Researcher: The target is a hydrolase from the Caudoviricetes, the tailed phages, possibly a single domain of it.

Target sequence: MPPSKKKQKLESDFKSDTLQEIRDRLPGCEILHNDANYIQGIPDTLVVYGPNYGFLEFKRATGAAKQANQEWYIDKFNKMSYASFIQPENKEAVLNELQSALSHPRDTCAPKR

Starting nanobody: QVQLVESGGGLVQAGGSLRLSCTASGRNFIIVITAWFRQAPGKEREFLATVVWLFDSTYYMDSVKGRFTISRDKGKNTVYLQMDSLKPEDTAVYYCTADVLDPESARYWGQGTQVTVSS

Predicted complex (target, then binder):
């Protein structure tokens, strides 16, 4: 098996397994994929759970190339909700954080005028 | 800086319908997610429905599923809540929210619009 095909299969298995674990941790969540690249650099996966949401950008390994705009979007979305890069090395920590952020009530206060 | 303004509230009889609108205005912003909440007197604010603008996907709480429909119009920066088969229990102030990419990257809330459903 060529190295690139084997590596691609392992990355696909990681994402698929991770998405299934998310469904197990957050029963009834909706998982959305950016099939229409509306804004370049927006994380490729969105998890919605009631009033809460989390953006995830899947990477094959820690240190894998990150586009500058991806880091910018992750930072911005973390100010509103949860967002993170996710790779095998940080999977457990990210899923714990995601579950905690989405399982608790978010800001429901009306904005100041 | 983004401002949200709700409209379309009012008095309606049980079994009737109303359509709420919420329009976002400002400069240099992109709407990511909009949602509707409501708050009845003496109760906690209740999440109702969300539309994710990037994917045009919706999420509803069971209490309103089948009766309420959330939608958006990208050209008008407007989110809607179509409310059908209204019940006196739906009486509340309805608020829209928008999670917006702008320099602040914040969740914005409207001022609210009153919906009153009489028996």
């Amino acid at each position: 098996m060529p190295p690139s095909k084997k590596k691609q299969k392992l990355e696909s298995d990681f994402k698929s397994d991770t998405l299934q674990e998310i469904r197990d941790r957050l029963p009834g969540c909706e998982i959305l994929h950016n099939d229409a690249n509306y804004i370049q650099g927006i994380p490729d996966t969105l998890v919605v759970y009631g009033p809460n949401y989390g953006f995830l950008e899947f990477k094959r390994a820690t240190g894998a190339a990150k586009q500058a705009n991806q880091e910018w979007y992750i930072d911005k979305f973390n100010k509103m909700s949860y967002a993170s890069f996710i790779q095998p090395e940080n999977k457990e920590a990210v899923l714990n954080e995601l579950q905690s952020a989405l399982s608790h009530p978010r800001d429901t206060c009306a904005p100041k005028r | 800086q983004v401002q949200l303004v709700e409209s379309g509230g009012g008095l309606v009889q049980a079994g009737g319908s109303l359509r709420l609108s919420c329009t976002a205005s400002g400069r240099n912003f992109i709407i990511v997610i909009t949602a509707w909440f409501r708050q009845a007197p003496g109760k906690e604010r209740e999440f109702l429905a969300t539309v994710v603008w990037l994917f045009d996907s919706t999420y509803y709480m069971d209490s309103v599923k089948g009766r309420f429909t959330i939608s958006r119009d990208k050209g008008k920066n407007t989110v809607y809540l179509q409310m059908d088969s209204l019940k006196p229990e739906d009486t509340a102030v309805y608020y829209c929210t928008a999670d917006v990419l702008d320099p602040e990257s914040a969740r914005y809330w409207g001022q609210g619009t009153q919906v009153t459903v009489s028996s």

With each chain numbered sequentially, what is the site like?

Modeller: The target offers a largely hydrophobic surface: Leu32, Leu46, Val48, Tyr53 and Phe55 on strands, and Tyr73, Phe77 and Met80 on a helix. Its loops add Asp35, Tyr38, Gly50, Pro51 and Arg106. All structures and binding changes here are computed, and none is confirmed by measurement.

Researcher: Is F55Y/Y59A/L101F/A106R bad news for binding?

Modeller: Yes, binding is predicted to worsen. In CDR2, Tyr59 lies against target Glu30, Val48 and Gly50 and hydrogen-bonds to the Gly50 backbone, whereas alanine only grazes Glu30. Binder Tyr55 and Phe101 keep their predecessors' partners, so the missing ring is the likeliest cause.

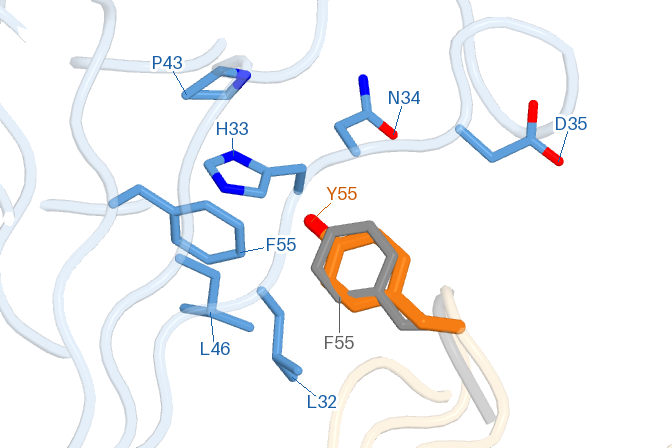
F55Y near target Leu32, His33 and Leu46, with the old side chain gray, the new orange and target residues blue. Throughout, dashed lines are the polar contacts of just the one model drawn; the discussion ignores those that don't recur across predictions.

Researcher: Is V32T/I33L/L54M/Y59D tolerated without loss of affinity?

Modeller: No, predicted affinity falls sharply, and no reliable complex emerges. Val32 in CDR1 normally rests on target Phe55 and Phe77, which may suit a hydroxyl poorly. Binder Tyr59 also goes, so the blame can't be assigned.

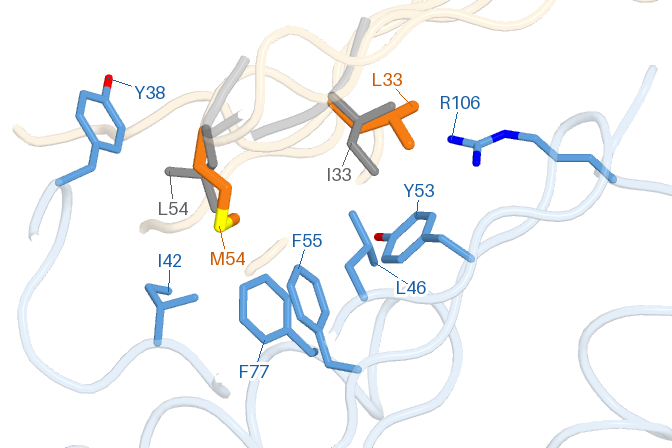
L54M and I33L with target Tyr38, Ile42 and Tyr53.

Researcher: Does I30K/V52G/L54D/S57R reduce affinity?

Modeller: Yes, greatly, in the prediction, and the binder finds no dependable position. Its Ile30, Val52 and Leu54 cover target Ile39, Leu46 and Ile42, respectively. Charges and a glycine plausibly serve those greasy surfaces badly.

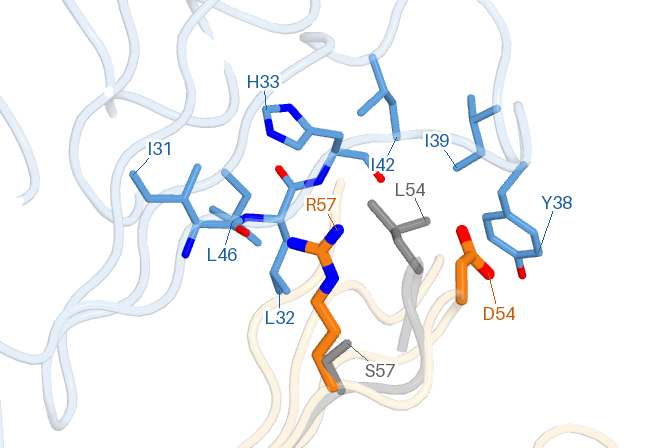
S57R and L54D laid onto the working design's pose, near target Leu32 and Tyr38.

Researcher: I'm worried I33V/V52I/L101I/A106R might wreck binding. Should I be?

Modeller: No, predicted binding is about the same, so the working design stays. Binder Ile52 adds target Val48, and Ile101 in CDR3 adds target Trp72, while binder Tyr59 loses its hydrogen bond. These aliphatic exchanges largely preserve the packing.

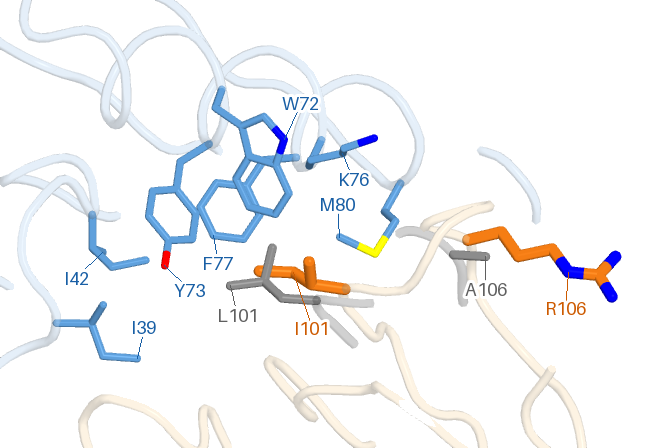
L101I and A106R with target Trp72, Phe77 and Met80.

Researcher: Should I expect I33V/T50S/L101Y/P103V to leave binding intact, or change it?

Modeller: Expect a change for the worse. Binder Tyr101 reaches target Trp72 but leaves Phe77, and the nanobody shifts, pulling its Val32 off Phe77 too. A new backbone hydrogen bond from binder Val103 to target Lys76 apparently doesn't compensate.

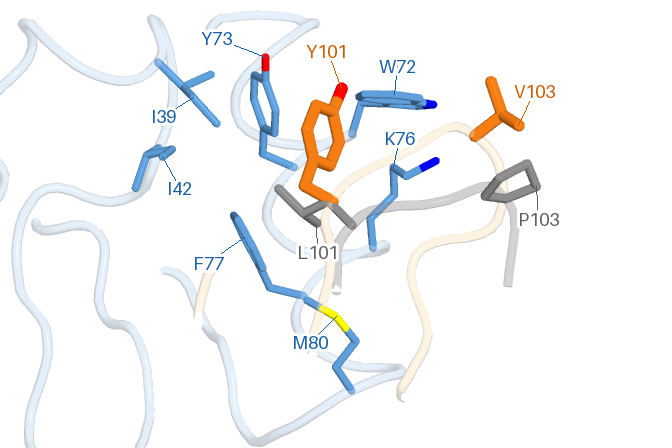
L101Y and P103V with target Trp72, Lys76 and Phe77.

Researcher: Is L54E/D99E/L101F/R107F a poorer binder than the working design?

Modeller: Yes, it is predicted to be far poorer, with no trustworthy arrangement. In CDR3, Asp99 hydrogen-bonds to target Tyr53, and Arg107 to the target's Pro51 backbone. Glutamate may overshoot the first, and phenylalanine's ring cannot make the second.

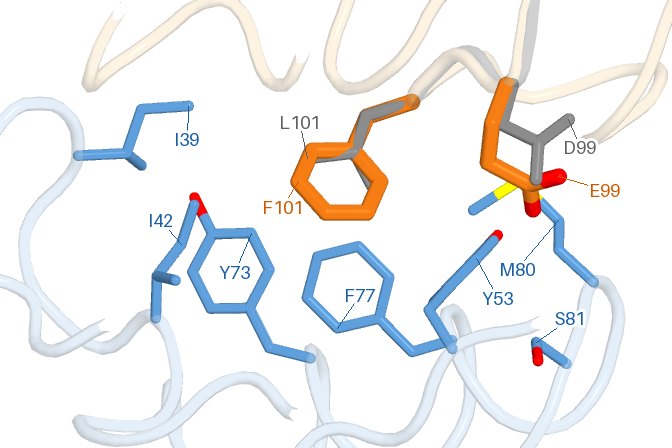
L101F and D99E laid onto the working design's pose, near target Tyr53 and Phe77.

Researcher: Would I33F/F55W/S105Y/R107K be bad news?

Modeller: Yes, the model has binding weaken. Binder Trp55 gains a hydrogen bond to the target's His33 backbone, and binder Tyr105 one to target Tyr53. However, binder Lys107 lacks arginine's backbone bond, and binder Val32 leaves target Phe77. The contacts don't single out a cause.

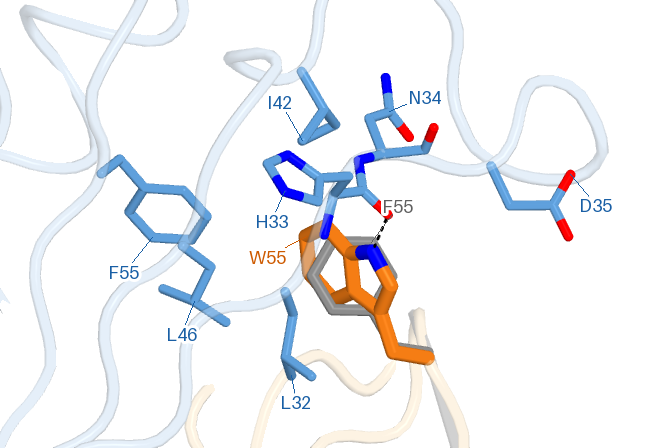
F55W with target Leu32, His33 and Leu46.

Researcher: Is Y59E tolerated?

Modeller: No, affinity is predicted to drop. Glutamate only brushes target Glu30, Val48 and Gly50, and tyrosine's hydrogen bond is gone. This lone substitution suggests the ring's packing matters, and a negative charge near Glu30 may add to the cost.

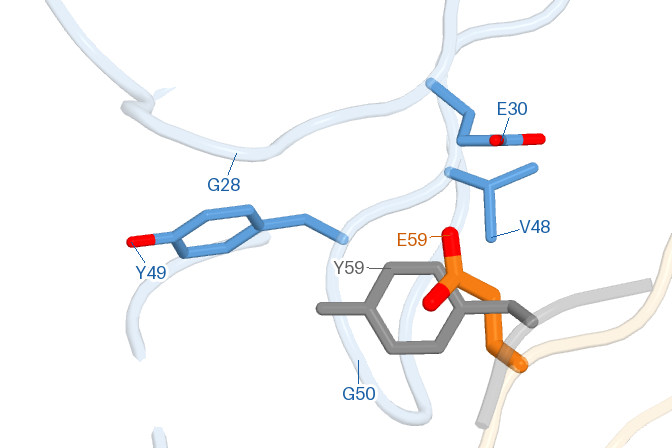
Y59E with target Glu30, Val48 and Gly50.

Researcher: Does I33F alone reduce affinity?

Modeller: No, it raises predicted affinity and gives a new working design. The CDR1 phenylalanine keeps isoleucine's contact with target Tyr53 and extends to target Arg106, whose charged group can sit well against a ring. The earlier setback with Phe33 therefore probably came from its companions.

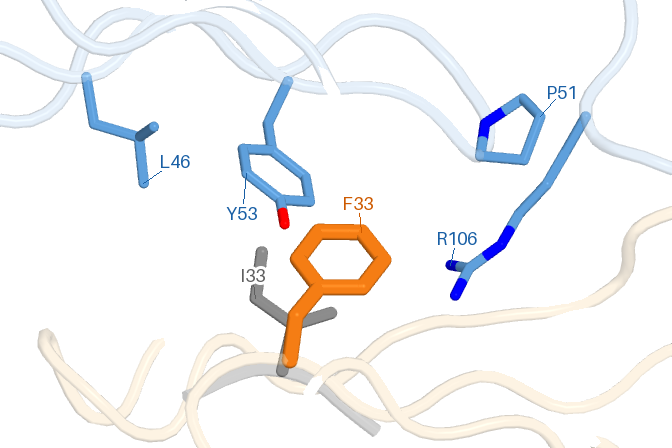
I33F with target Tyr53 and Arg106.

Researcher: Should I worry about V52N/F55Y/D99E/L101Y?

Modeller: Yes, predicted binding is much worse, with no convincing complex. Polar asparagine replaces a valine resting on target Leu32. Binder Asp99, now also forming a salt bridge with target Arg106, is lengthened again. Either could contribute.

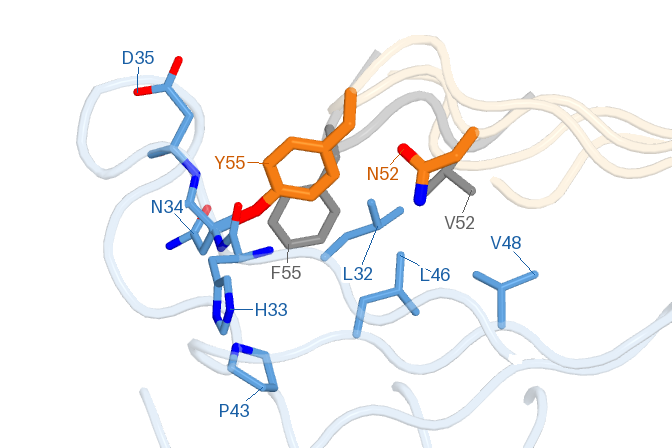
F55Y and V52N with target Leu32, Leu46 and Val48.

Researcher: Will L54Y/S57V/A106S/R107H leave binding intact, or change it?

Modeller: It should change it for the better, by prediction, and this becomes the working design. In CDR2, Tyr54 keeps target Tyr38 and trades leucine's other packing for a hydrogen bond to target Asp35. Binder His107 retains arginine's bond to the target's Met80 backbone, gains target Pro111 and removes a positive charge beside target Arg106. Both look helpful, but the pose shifts and neither is isolated.

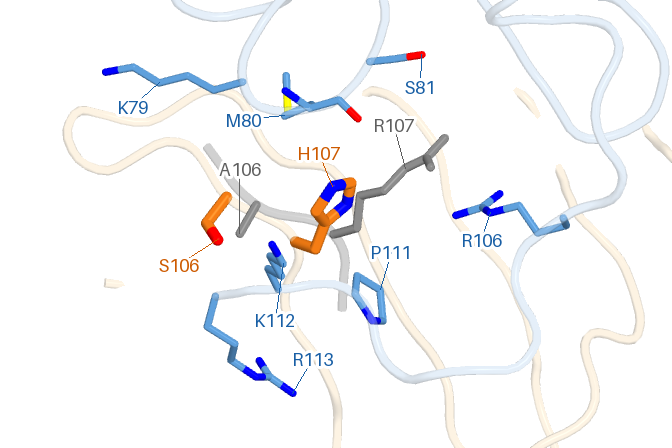
R107H and A106S with target Met80, Arg106 and Pro111.

Researcher: Is Y54D/F55V/Y59S/S106W a poorer binder?

Modeller: Yes, much poorer in the prediction, and it has no reliable placement. CDR2 loses the rings that cover target Tyr38, Leu32, Leu46 and Pro51. Binder Asp54 might also repel target Asp35.

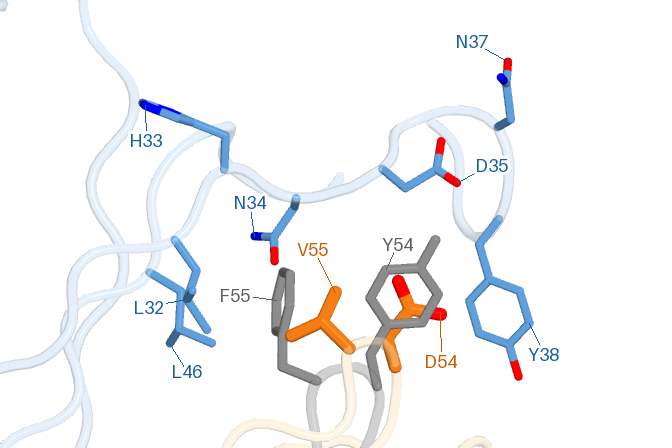
F55V and Y54D with target Leu32, Asp35 and Tyr38.

Researcher: Is W53A bad news?

Modeller: No, it is predicted to be neither good nor bad, and isn't carried forward. This CDR2 tryptophan has no lasting contact with the target, and alanine only skims target Tyr38, so there seems little to lose.

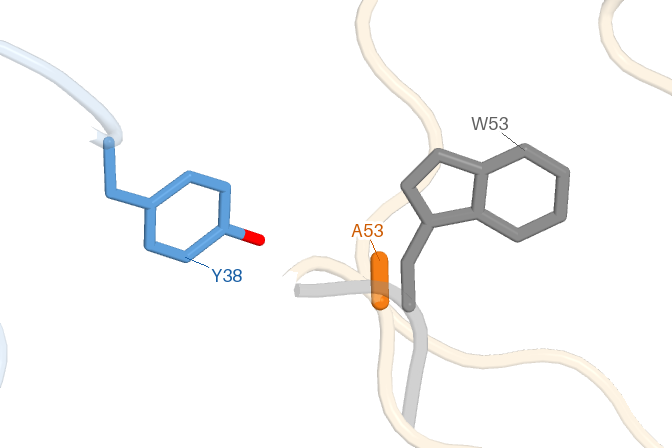
W53A beside target Tyr38.

Researcher: Is Y54F/H107R tolerated without loss?

Modeller: No, predicted affinity is lost. Without the hydroxyl, binder Phe54 cannot bond to target Asp35 and moves onto target Ile39, Ile42 and Phe55. Binder Arg107 gives up target Pro111 and brings a positive charge back beside target Arg106. That supports tyrosine and histidine as a pair, without separating them.

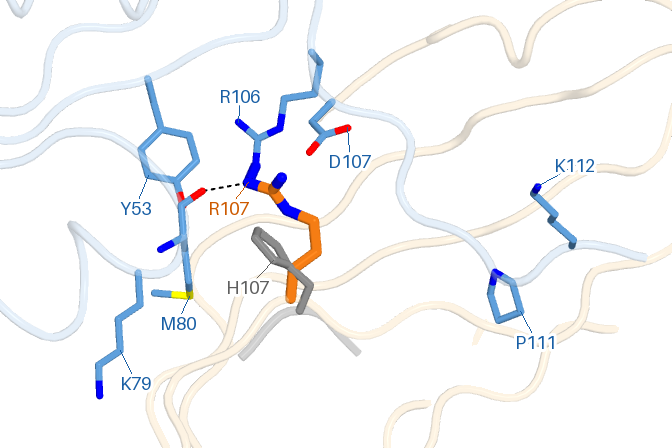
H107R with target Met80, Arg106 and Pro111.

Researcher: Does T34V/V52I reduce affinity?

Modeller: No, computed affinity rises, and the working design takes both substitutions. Binder Ile52 keeps target Val48 and adds Tyr53, perhaps filling space that valine leaves. Binder position 34 makes no persistent target contact either way, though it could act indirectly.

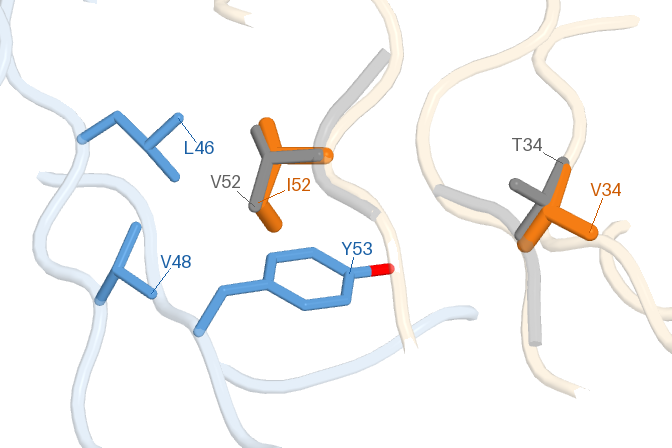
V52I and T34V with target Leu46, Val48 and Tyr53.

Researcher: Might Y59V/V100I/L101F/S105F wreck binding?

Modeller: Yes, binding is predicted to be far worse. Binder Val59 loses target Pro51, while the new CDR3 rings both land on target Phe77. The nanobody shifts, and its Val32 leaves target Tyr53, Phe55 and Met80. The added bulk may displace good packing.

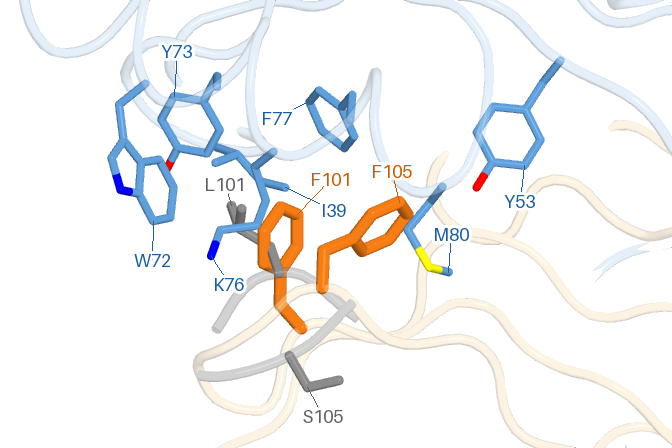
L101F and S105F with target Tyr73, Phe77 and Met80.

Researcher: Should I expect S105G to change binding?

Modeller: No, expect it to stay about the same, so the working design keeps serine. That CDR3 residue hardly meets target Lys76, and glycine's backbone hydrogen bond to it brings no evident gain.

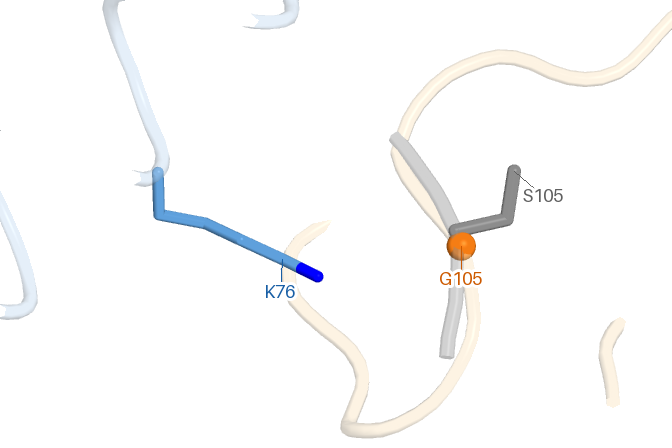
S105G beside target Lys76.

Researcher: Is I52S/D99L/V100Y/S106I poorer than the working design?

Modeller: Yes, far poorer as modelled, with no credible docking. Serine offers little to replace binder Ile52 on target Val48 and Tyr53, and leucine cannot make binder Asp99's hydrogen bond to Tyr53. Both are plausible causes.

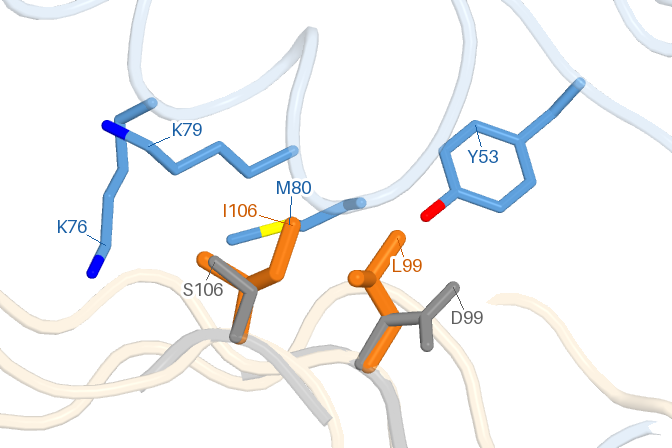
D99L and S106I laid onto the working design's pose, near target Tyr53 and Met80.

Researcher: Is Y54K/V57R/Y59M/S106Y bad news?

Modeller: Yes, the predicted loss is large. Binder Lys54 and Arg57 form salt bridges with target Asp35 and Glu30, but the tyrosine packing on target Tyr38, Gly50 and Pro51 disappears. Such charge pairs compete with water and may not repay that loss.

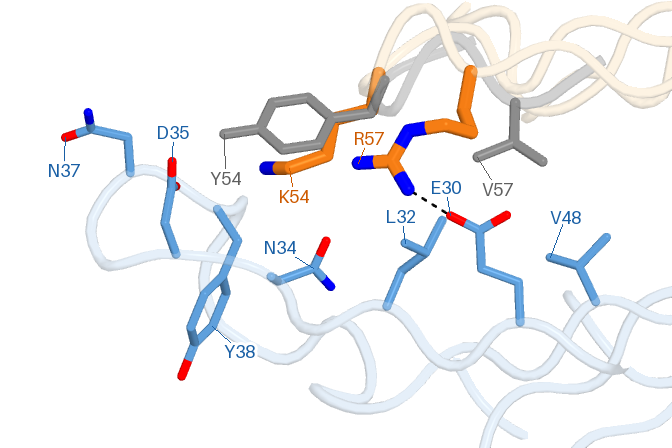
Y54K and V57R with target Glu30, Asp35 and Tyr38.

Researcher: Which design is best overall?

Modeller: The one carrying I33F/T34V/V52I/L54Y/S57V/A106S/R107H, predicted to bind far better than the start, with a confidently modelled interface.

Final sequence: QVQLVESGGGLVQAGGSLRLSCTASGRNFIIVFVAWFRQAPGKEREFLATVIWYFDVTYYMDSVKGRFTISRDKGKNTVYLQMDSLKPEDTAVYYCTADVLDPESSHYWGQGTQVTVSS

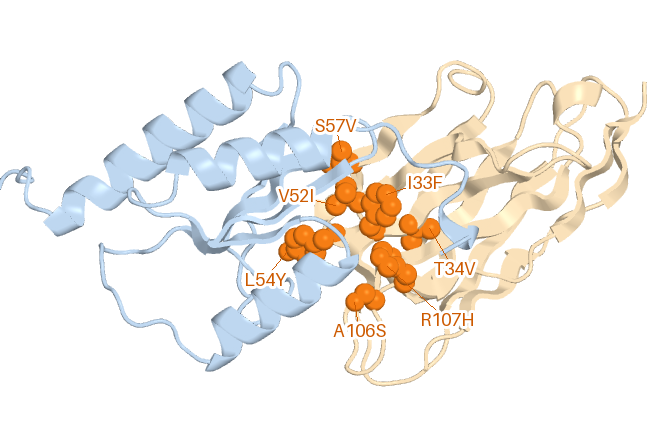
The final complex, with the target pale blue, the binder pale orange and side chains that differ from the start as orange spheres.

Researcher: What does this target want from a binder?

Modeller: The predictions favor well-fitted hydrophobic packing with a few polar anchors. The clearest evidence is for binder Phe33 against target Tyr53 and Arg106, and binder Tyr59 over target Gly50 and Pro51.

Combined substitutions suggest keeping binder Val32, Ile52 and Leu101 aliphatic, binder Phe55 on target Leu32 and Leu46, and binder Tyr54 on target Tyr38, although its bond to Asp35 doesn't persist in the final model. They also favor binder Asp99 bonded to target Tyr53, and binder His107 by target Met80. The binder's Trp53 and Ser105 can shrink with little predicted effect.

Avoid replacing the CDR2 rings at 54, 55 and 59 with small or charged side chains, making binder position 52 polar, or putting rings at its 101 and 105. Each appears only in designs predicted to bind worse, even when new hydrogen bonds or salt bridges form.